# Substitutions in a minibinder against an actinomycete polyketide cyclase / dehydrase family protein

The target was a polyketide cyclase / dehydrase and lipid transport protein from Actinomycetes.

Target sequence: MSRLPHVWGATSDEVLRDYPADRLLDGRTTAMTRAVRVAAPRELSWRWLCQIAVAPYSYDLLDNRGRRSPRELTPGADELHVGKLMMIFRVTSYEPGHHWTGVTTPGAARLFGPVAVTYAAEPDGSDPTASRMVCRLVSEVDGRVARVRAPLLAWGDLVMMRKELLTLKQLAERDAERSRSPLA

Starting binder: DEEEALFRFLLYLAFFQSILDLPERYIKNSEGETDEEAFDAFDEGLKARFKEVFKEFGRDELFKKLFN

Structure prediction before any mutation:
Amino acid sequence: MSRLPHVWGATSDEVLRDYPADRLLDGRTTAMTRAVRVAAPRELSWRWLCQIAVAPYSYDLLDNRGRRSPRELTPGADELHVGKLMMIFRVTSYEPGHHWTGVTTPGAARLFGPVAVTYAAEPDGSDPTASRMVCRLVSEVDGRVARVRAPLLAWGDLVMMRKELLTLKQLAERDAERSRSPLA
Amino acid sequence: DEEEALFRFLLYLAFFQSILDLPERYIKNSEGETDEEAFDAFDEGLKARFKEVFKEFGRDELFKKLFN
């Protein structure tokens, strides 16, 4: 159920749900919600969402200097703290196993305006073998420059975030399959 | 270095041009094309634009390695 460019892959419940990113910016804001179903337990999806500390998992040619984002979980990546750098965001809050939330670094904020993000690993109903990866992104739209920037940010974020979530989904599902049949 | 900076700039330009095409494609195909078909077309168009940038810089073999 998509309402491009602001909603992709998210359920109506996820669009309406409160996420910590929703409360981080002052002024007039707009929200974007991206989500995927992952055929892997929530804990595994959580660990892959923490991999964003290591690499972007989107278009490596553009945002990782052409280096491949690692395809194996990095020990310690899921050890979070306030202030930890996650791509262009500094962590402001987190709940292990559930979400991390951050705001743009000062440098990124000068370029994109203030942006807040929550990455969450959530249950997929009562199915313990599946989960959801949800990204809530909130950006400032106060002023004339911000209003012109907002459509480009929304479409650009859609493309980058879709690629990122699909990549993390694939890796989490691969790991889940490996756990079910480690010796084939 | 100056060559590498220009190469990366042209990759970003290709990406932004592909993003600008996406709203038009979504509007034109809203009745007959699914979101997934539009994203598949985006991915193919972006790959084609990247290929041309790699070709201009004599990096065809690297492109094949990264995309095949």
């Amino acid at each position: 159920m998509s309402r491009l460019p602001h909603v992709w892959g998210a359920t109506s419940d996820e669009v309406l749900r409160d996420y910590p990113a929703d409360r981080l910016l002052d002024g007039r804001t707009t929200a974007m919600t991206r989500a995927v179903r992952v055929a892997a337990p929530r804990e595994l999806s959580w660990r892959w969402l923490c991999q964003i500390a290591v690499a972007p998992y989107s278009y490596d040619l553009l945002d990782n200097r052409g280096r491949r984002s690692p395809r194996e979980l990095t020990p310690g990546a899921d050890e979070l703290h306030v202030g930890k750098l996650m791509m262009i965001f500094r962590v402001t809050s987190y709940e292990p196993g559930h979400h991390w939330t951050g705001v743009t670094t000062p440098g990124a904020a000068r370029l994109f305006g203030p942006v807040a993000v929550t990455y969450a690993a959530e249950p997929d109903g009562s199915d313990p073998t599946a989960s959801r990866m949800v990204c809530r992104l909130v950006s400032e739209v106060d002023g004339r420059v911000a209003r012109v920037r907002a459509p480009l940010l929304a479409w650009g974020d859609l493309v980058m975030m879709r690629k990122e979530l699909l990549t993390l989904k694939q890796l989490a599902e691969r790991d889940a399959e490996r756990s079910r049949s480690p010796l084939a | 270095d100056e060559e590498e900076a220009l190469f990366r700039f042209l990759l970003y330009l290709a990406f932004f041009q592909s993003i600008l095409d996406l709203p038009e494609r979504y509007i034109k195909n809203s009745e007959g094309e699914t979101d997934e078909e539009a994203f598949d077309a985006f991915d193919e168009g972006l790959k084609a634009r990247f290929k041309e940038v790699f070709k201009e810089f004599g990096r065809d073999e690297l492109f094949k390695k990264l995309f095949n």

All structures and outcomes came from computation, with nothing measured by experiment.

## 1. D35->W/F39->N

With D35->W/F39->N, the binder's engagement with the target was predicted to be severely impaired. In the starting design, D35 on binder helix 2 rested against target L4, and F39 against target L158 and R162. The mutant could not be placed reliably, and neither substitution could be singled out as the cause.

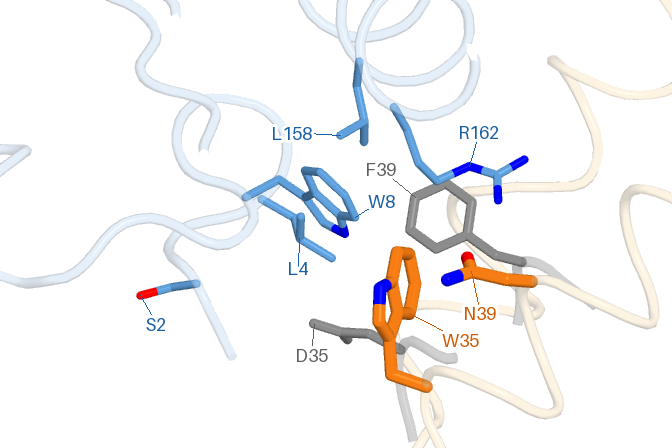
D35->W/F39->N near target S2, L4, W8, L158 and R162, with old side chains gray, new ones orange and target residues blue. Here and below, any dashes link polar atoms that lie close in one sampled model; a bond that most other predictions lack is treated as absent in the text.

## 2. F39->Y

For the F39->Y mutant, predicted affinity fell far below that of the running best, still the starting design. No dependable binding mode emerged. Tyrosine added only a hydroxyl, which suggested that the space beside target L158 and R162 had little tolerance for extra length or polarity.

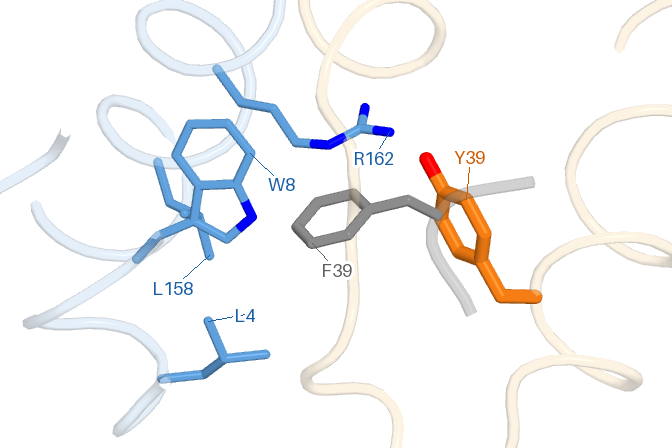
F39->Y laid onto the earlier design's pose, with target L4, W8, L158 and R162.

## 3. F50->M

The F50->M mutant's computed affinity stayed about level with the running best, so F50 was kept. Both side chains reached from binder helix 2 to target L61 and L62. A flexible hydrophobic chain could apparently cover these leucines as well as a ring did.

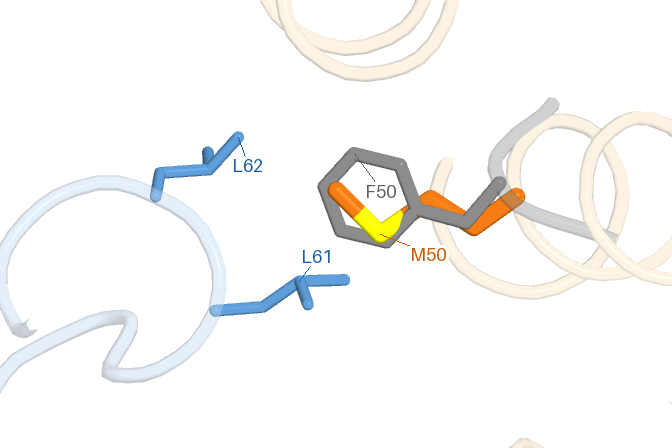
F50->M with target L61 and L62.

## 4. F39->L

The modelled grip of the F39->L mutant tightened, making it the running best. Leucine kept the contacts with target L158 and R162 and added target L4. Nearby, binder E36 gained a hydrogen bond to target W8, and binder D40 a salt bridge with target R162. The smaller, still nonpolar side chain may have let helix 2 settle more snugly.

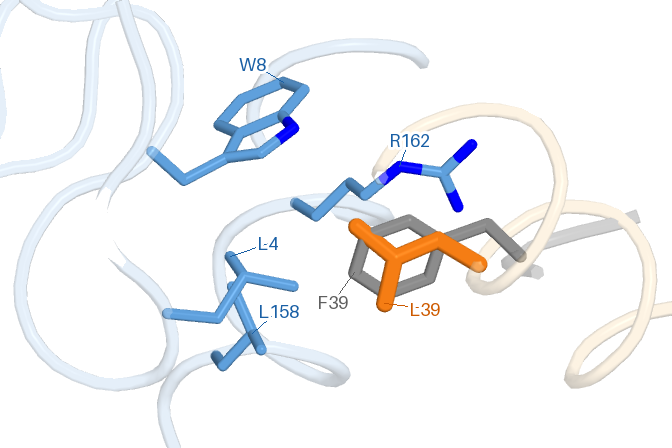
F39->L with target L4, W8, L158 and R162.

## 5. F15->Y

The predicted interaction suffered badly with F15->Y. On binder helix 1, F15 had nestled among target Y59, L62, V159 and M160, whereas the mutant had no trustworthy pose. That largely nonpolar pocket probably offered the added hydroxyl too little room or no hydrogen-bonding partner.

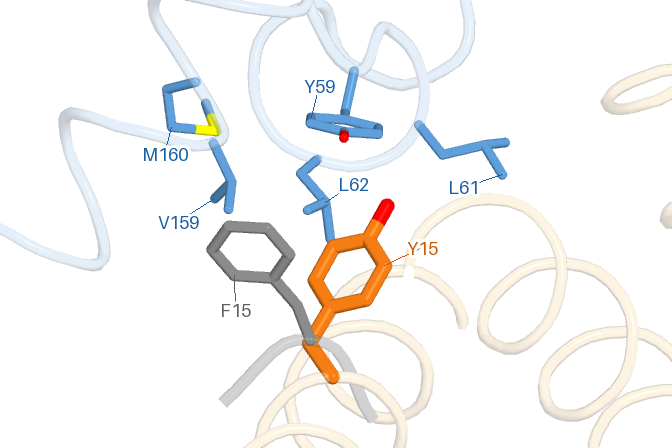
F15->Y laid onto the earlier design's pose, with target Y59, L61, L62, V159 and M160.

## 6. E36->Q/D43->N

Set against the running best, E36->Q/D43->N was far inferior in predicted binding. Both acids on binder helix 2 had formed salt bridges with target R162. E36 had also leaned on and hydrogen-bonded to target W8, while D43 hydrogen-bonded to target Y59.

The amides kept roughly the same shapes, yet the mutant's placement became uncertain. Lost charge pairing with R162 was a plausible cause, though the share of each acid remained unknown.

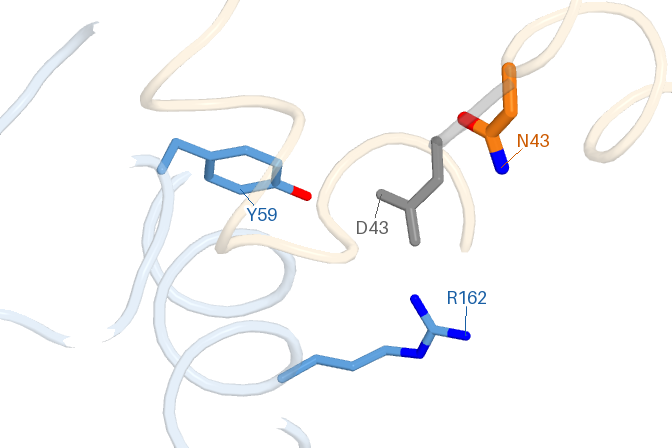
D43->N laid onto the earlier design's pose, with target Y59 and R162.

## 7. I19->K/D43->G

Taking on I19->K/D43->G was expected to weaken engagement greatly, and no convincing complex was obtained. I19 on binder helix 1 had lain against target W155, G156 and V159, an unpromising surface for a charged lysine. Glycine removed the D43 side chain that bonded to target Y59 and R162, and might also have destabilized helix 2. Either substitution could have been responsible.

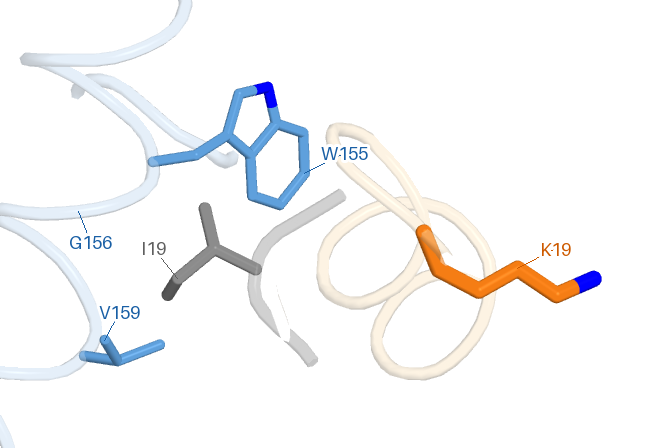
I19->K laid onto the earlier design's pose, with target W155, G156 and V159.

## 8. I19->M/L22->V

For I19->M/L22->V, computed affinity dropped steeply relative to the running best. Both helix 1 residues had touched target W155, with I19 also reaching target G156 and V159, but the mutant's contacts could not be assigned reliably. Both replacements were hydrophobic, so shape probably mattered at one or both positions.

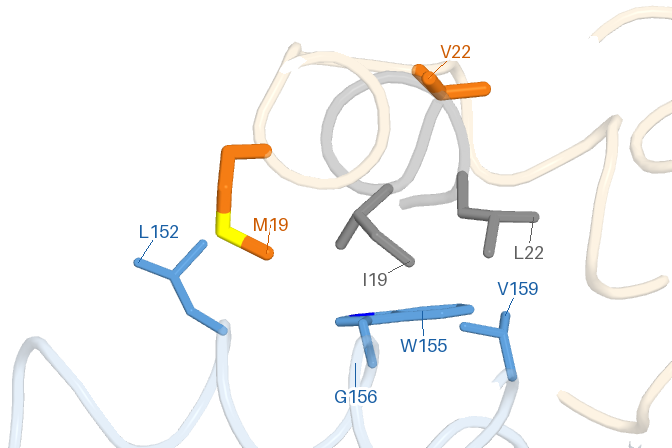
I19->M/L22->V laid onto the earlier design's pose, with target L152, W155, G156 and V159.

## 9. F50->A

The F50->A mutant's predicted affinity sank far below the running best. Where phenylalanine had covered target L61 and L62, alanine made no consistent contact. Binder F15 also lost target Y59 and binder F54 lost target L61, although binder L66 picked up L61. Since methionine had been tolerated, position 50 appeared to need hydrophobic bulk more than aromaticity.

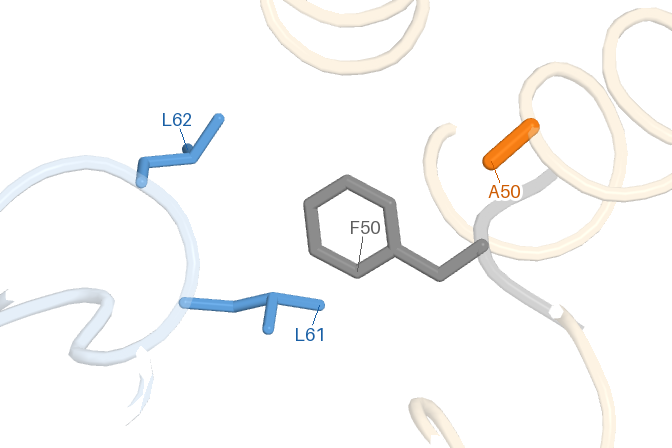
F50->A with target L61 and L62.

## 10. P23->V

The P23->V mutant's hold on the target tightened in the predictions, and the substitution joined F39->L in the running best. Valine sat against target W155, as proline had. Binder Y26 gained a hydrogen bond to the backbone of target L4, while binder I19 lost touch with W155. Replacing proline restored a backbone NH and may have relaxed this end of helix 1, positioning Y26 better.

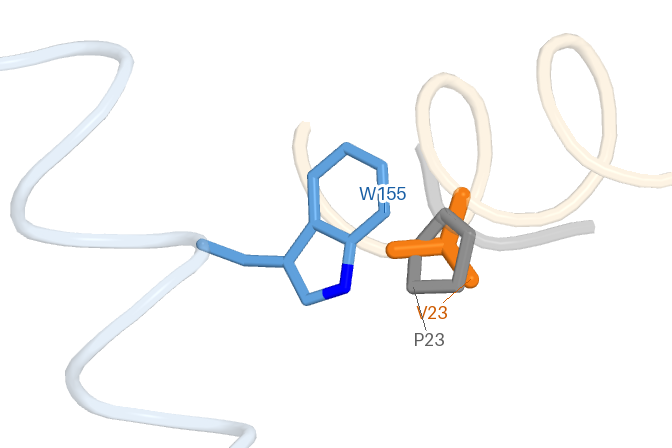
P23->V with target W155.

## 11. Y12->W/L22->I

The modelled interaction was essentially unaffected by Y12->W/L22->I, and neither helix 1 substitution was kept. Tryptophan still touched target L62 and added target M160, but lacked tyrosine's hydrogen bond to the L62 backbone. Isoleucine preserved leucine's contact with target W155, which binder I19 also regained. The added packing may have offset the lost bond.

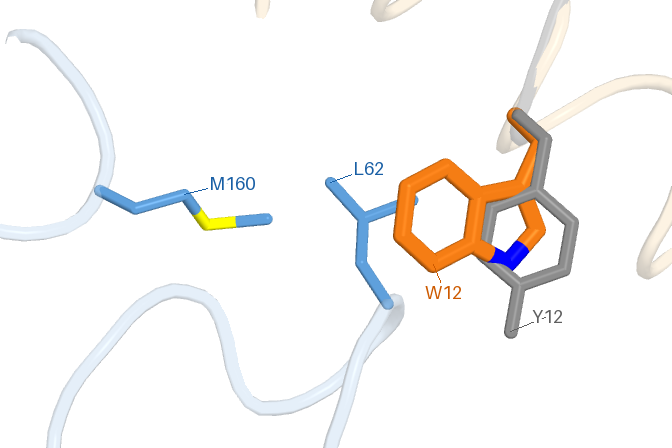
Y12->W with target L62 and M160.

## 12. L46->M

Compared with the running best, L46->M was practically indistinguishable in predicted binding, so L46 stayed. Either side chain on binder helix 2 lay against target Y59, whose ring seemed to accept both of these similarly sized nonpolar partners.

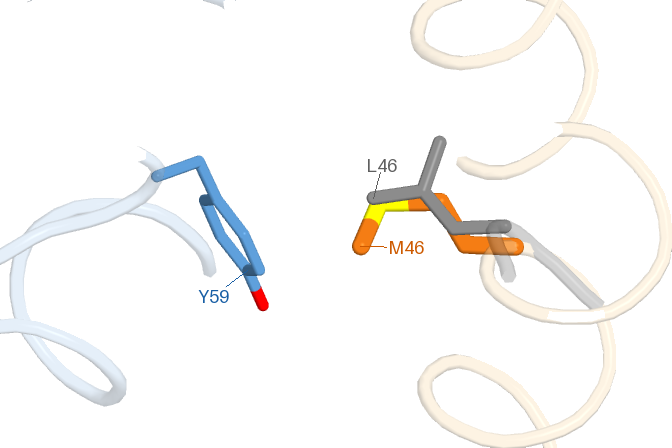
L46->M with target Y59.

## 13. R8->Y

With R8->Y, engagement was predicted to be preserved, and the running best was unchanged. On binder helix 1, arginine had only grazed target R65, and tyrosine merely brushed target L61, R65 and G66. Binder L11 gained a contact with target L61 without evident benefit. Position 8 was probably too peripheral for this exchange to matter.

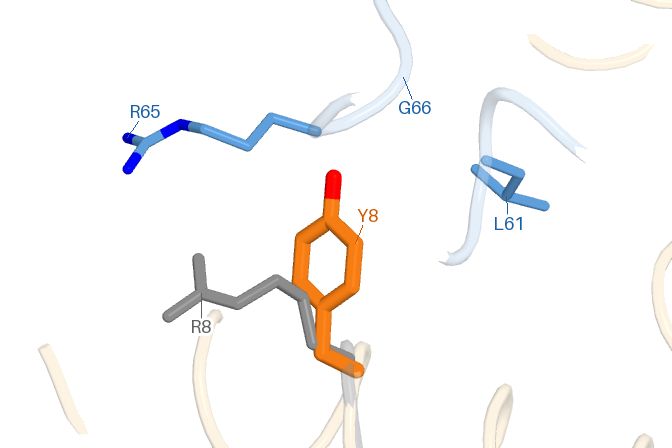
R8->Y with target L61, R65 and G66.

## 14. V23->M

For V23->M, computed affinity stayed about level with the running best, and valine was retained. Methionine kept target W155 and extended to target L152. Binder F16 also met L152, and binder R8 settled against target R65. The contacts did not explain why this wider coverage brought no gain.

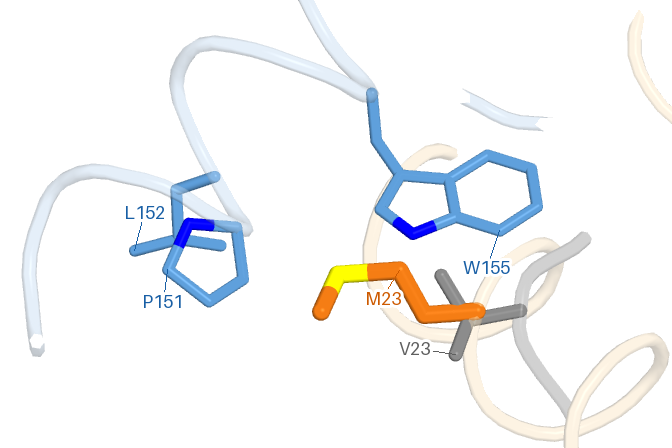
V23->M with target P151, L152 and W155.

## 15. D35->P/F54->T

The D35->P/F54->T mutant's predicted affinity rose above the running best, and both helix 2 substitutions were carried forward. Proline kept aspartate's contact with target L4 and added target S2, to which binder E36 now hydrogen-bonded. Threonine only skimmed target L61, where phenylalanine had packed, but binder L11 and the binder's own L62 came into contact with that leucine.

There were losses too: binder E36 gave up its salt bridge with target R162, binder L39 its contact with target L158, and binder D43 its hydrogen bond to target Y59. Proline may have suited the start of helix 2, and the smaller threonine may have let helix 3 approach, but neither was tested alone.

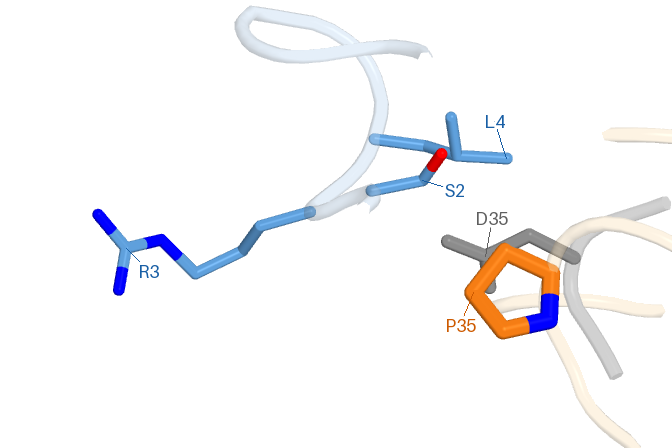
D35->P with target S2, R3 and L4.

## 16. Y26->V

The modelled grip of the Y26->V mutant neither tightened nor loosened appreciably, so Y26 remained on binder helix 1. Valine kept the contact with target W155 but lost both the packing and the backbone hydrogen bond at target L4. That bond therefore looked dispensable here, casting doubt on it as the reason for the earlier gain from P23->V.

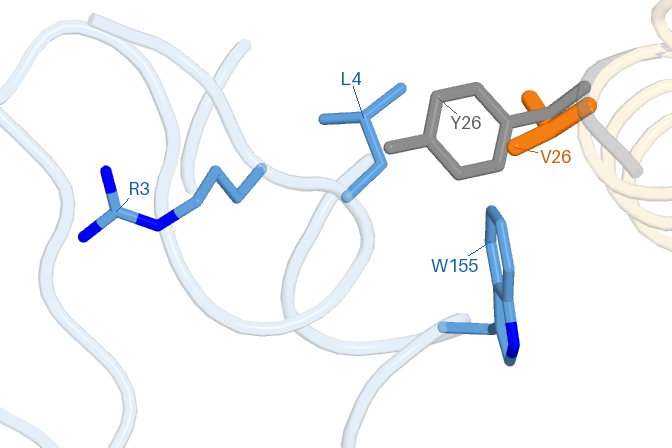
Y26->V with target R3, L4 and W155.

## The best design and what the target favored

The best design overall came from mutant 15 and carried P23->V/D35->P/F39->L/F54->T. Its predicted binding was far better than that of the starting design, and its interface was modelled with confidence.

Final binder: DEEEALFRFLLYLAFFQSILDLVERYIKNSEGETPEEALDAFDEGLKARFKEVTKEFGRDELFKKLFN

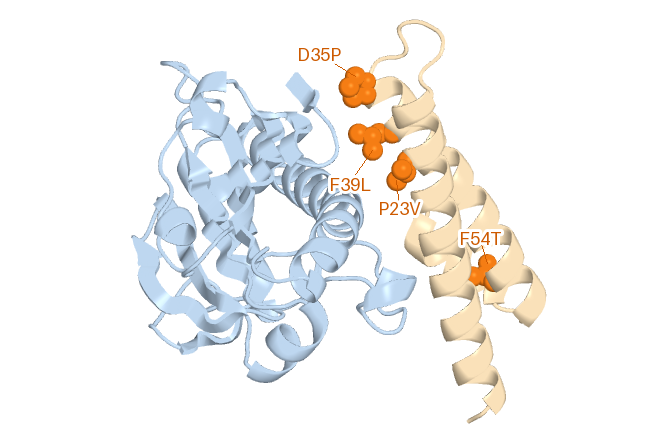
The whole final complex, with the target pale blue, the binder pale orange and side chains that differ from the start as orange spheres.

The predictions favored hydrophobic coverage of two target regions. Around target Y59, L61 and L62, this came from binder L11, Y12, L46 and F50, together with binder L62 and L66 on helix 3. Around target W155 and V159, it came from binder I19, L22, V23, Y26 and F42. Binder F15 bridged the two regions. At the edges, binder P35 and L39 met target L4, and the backbone of binder K65 hydrogen-bonded to target R68.

The preferred binder side chains were phenylalanine at 15, leucine at 39, a bulky hydrophobe at 50, and valine or methionine over proline at 23. Proline at 35 and threonine at 54 were favored as a pair. So were the acids at 36 and 43, which in the final design hydrogen-bonded to target S2 and formed a salt bridge with target R162, respectively. Binder positions 8, 26 and 46 tolerated the alternatives tried, as did 12 and 22 in Y12->W/L22->I.

The predictions argued against tyrosine at binder positions 15 or 39, alanine at 50, and neutralizing both acids together. They also suggested caution with binder I19, although it was only ever replaced alongside another residue.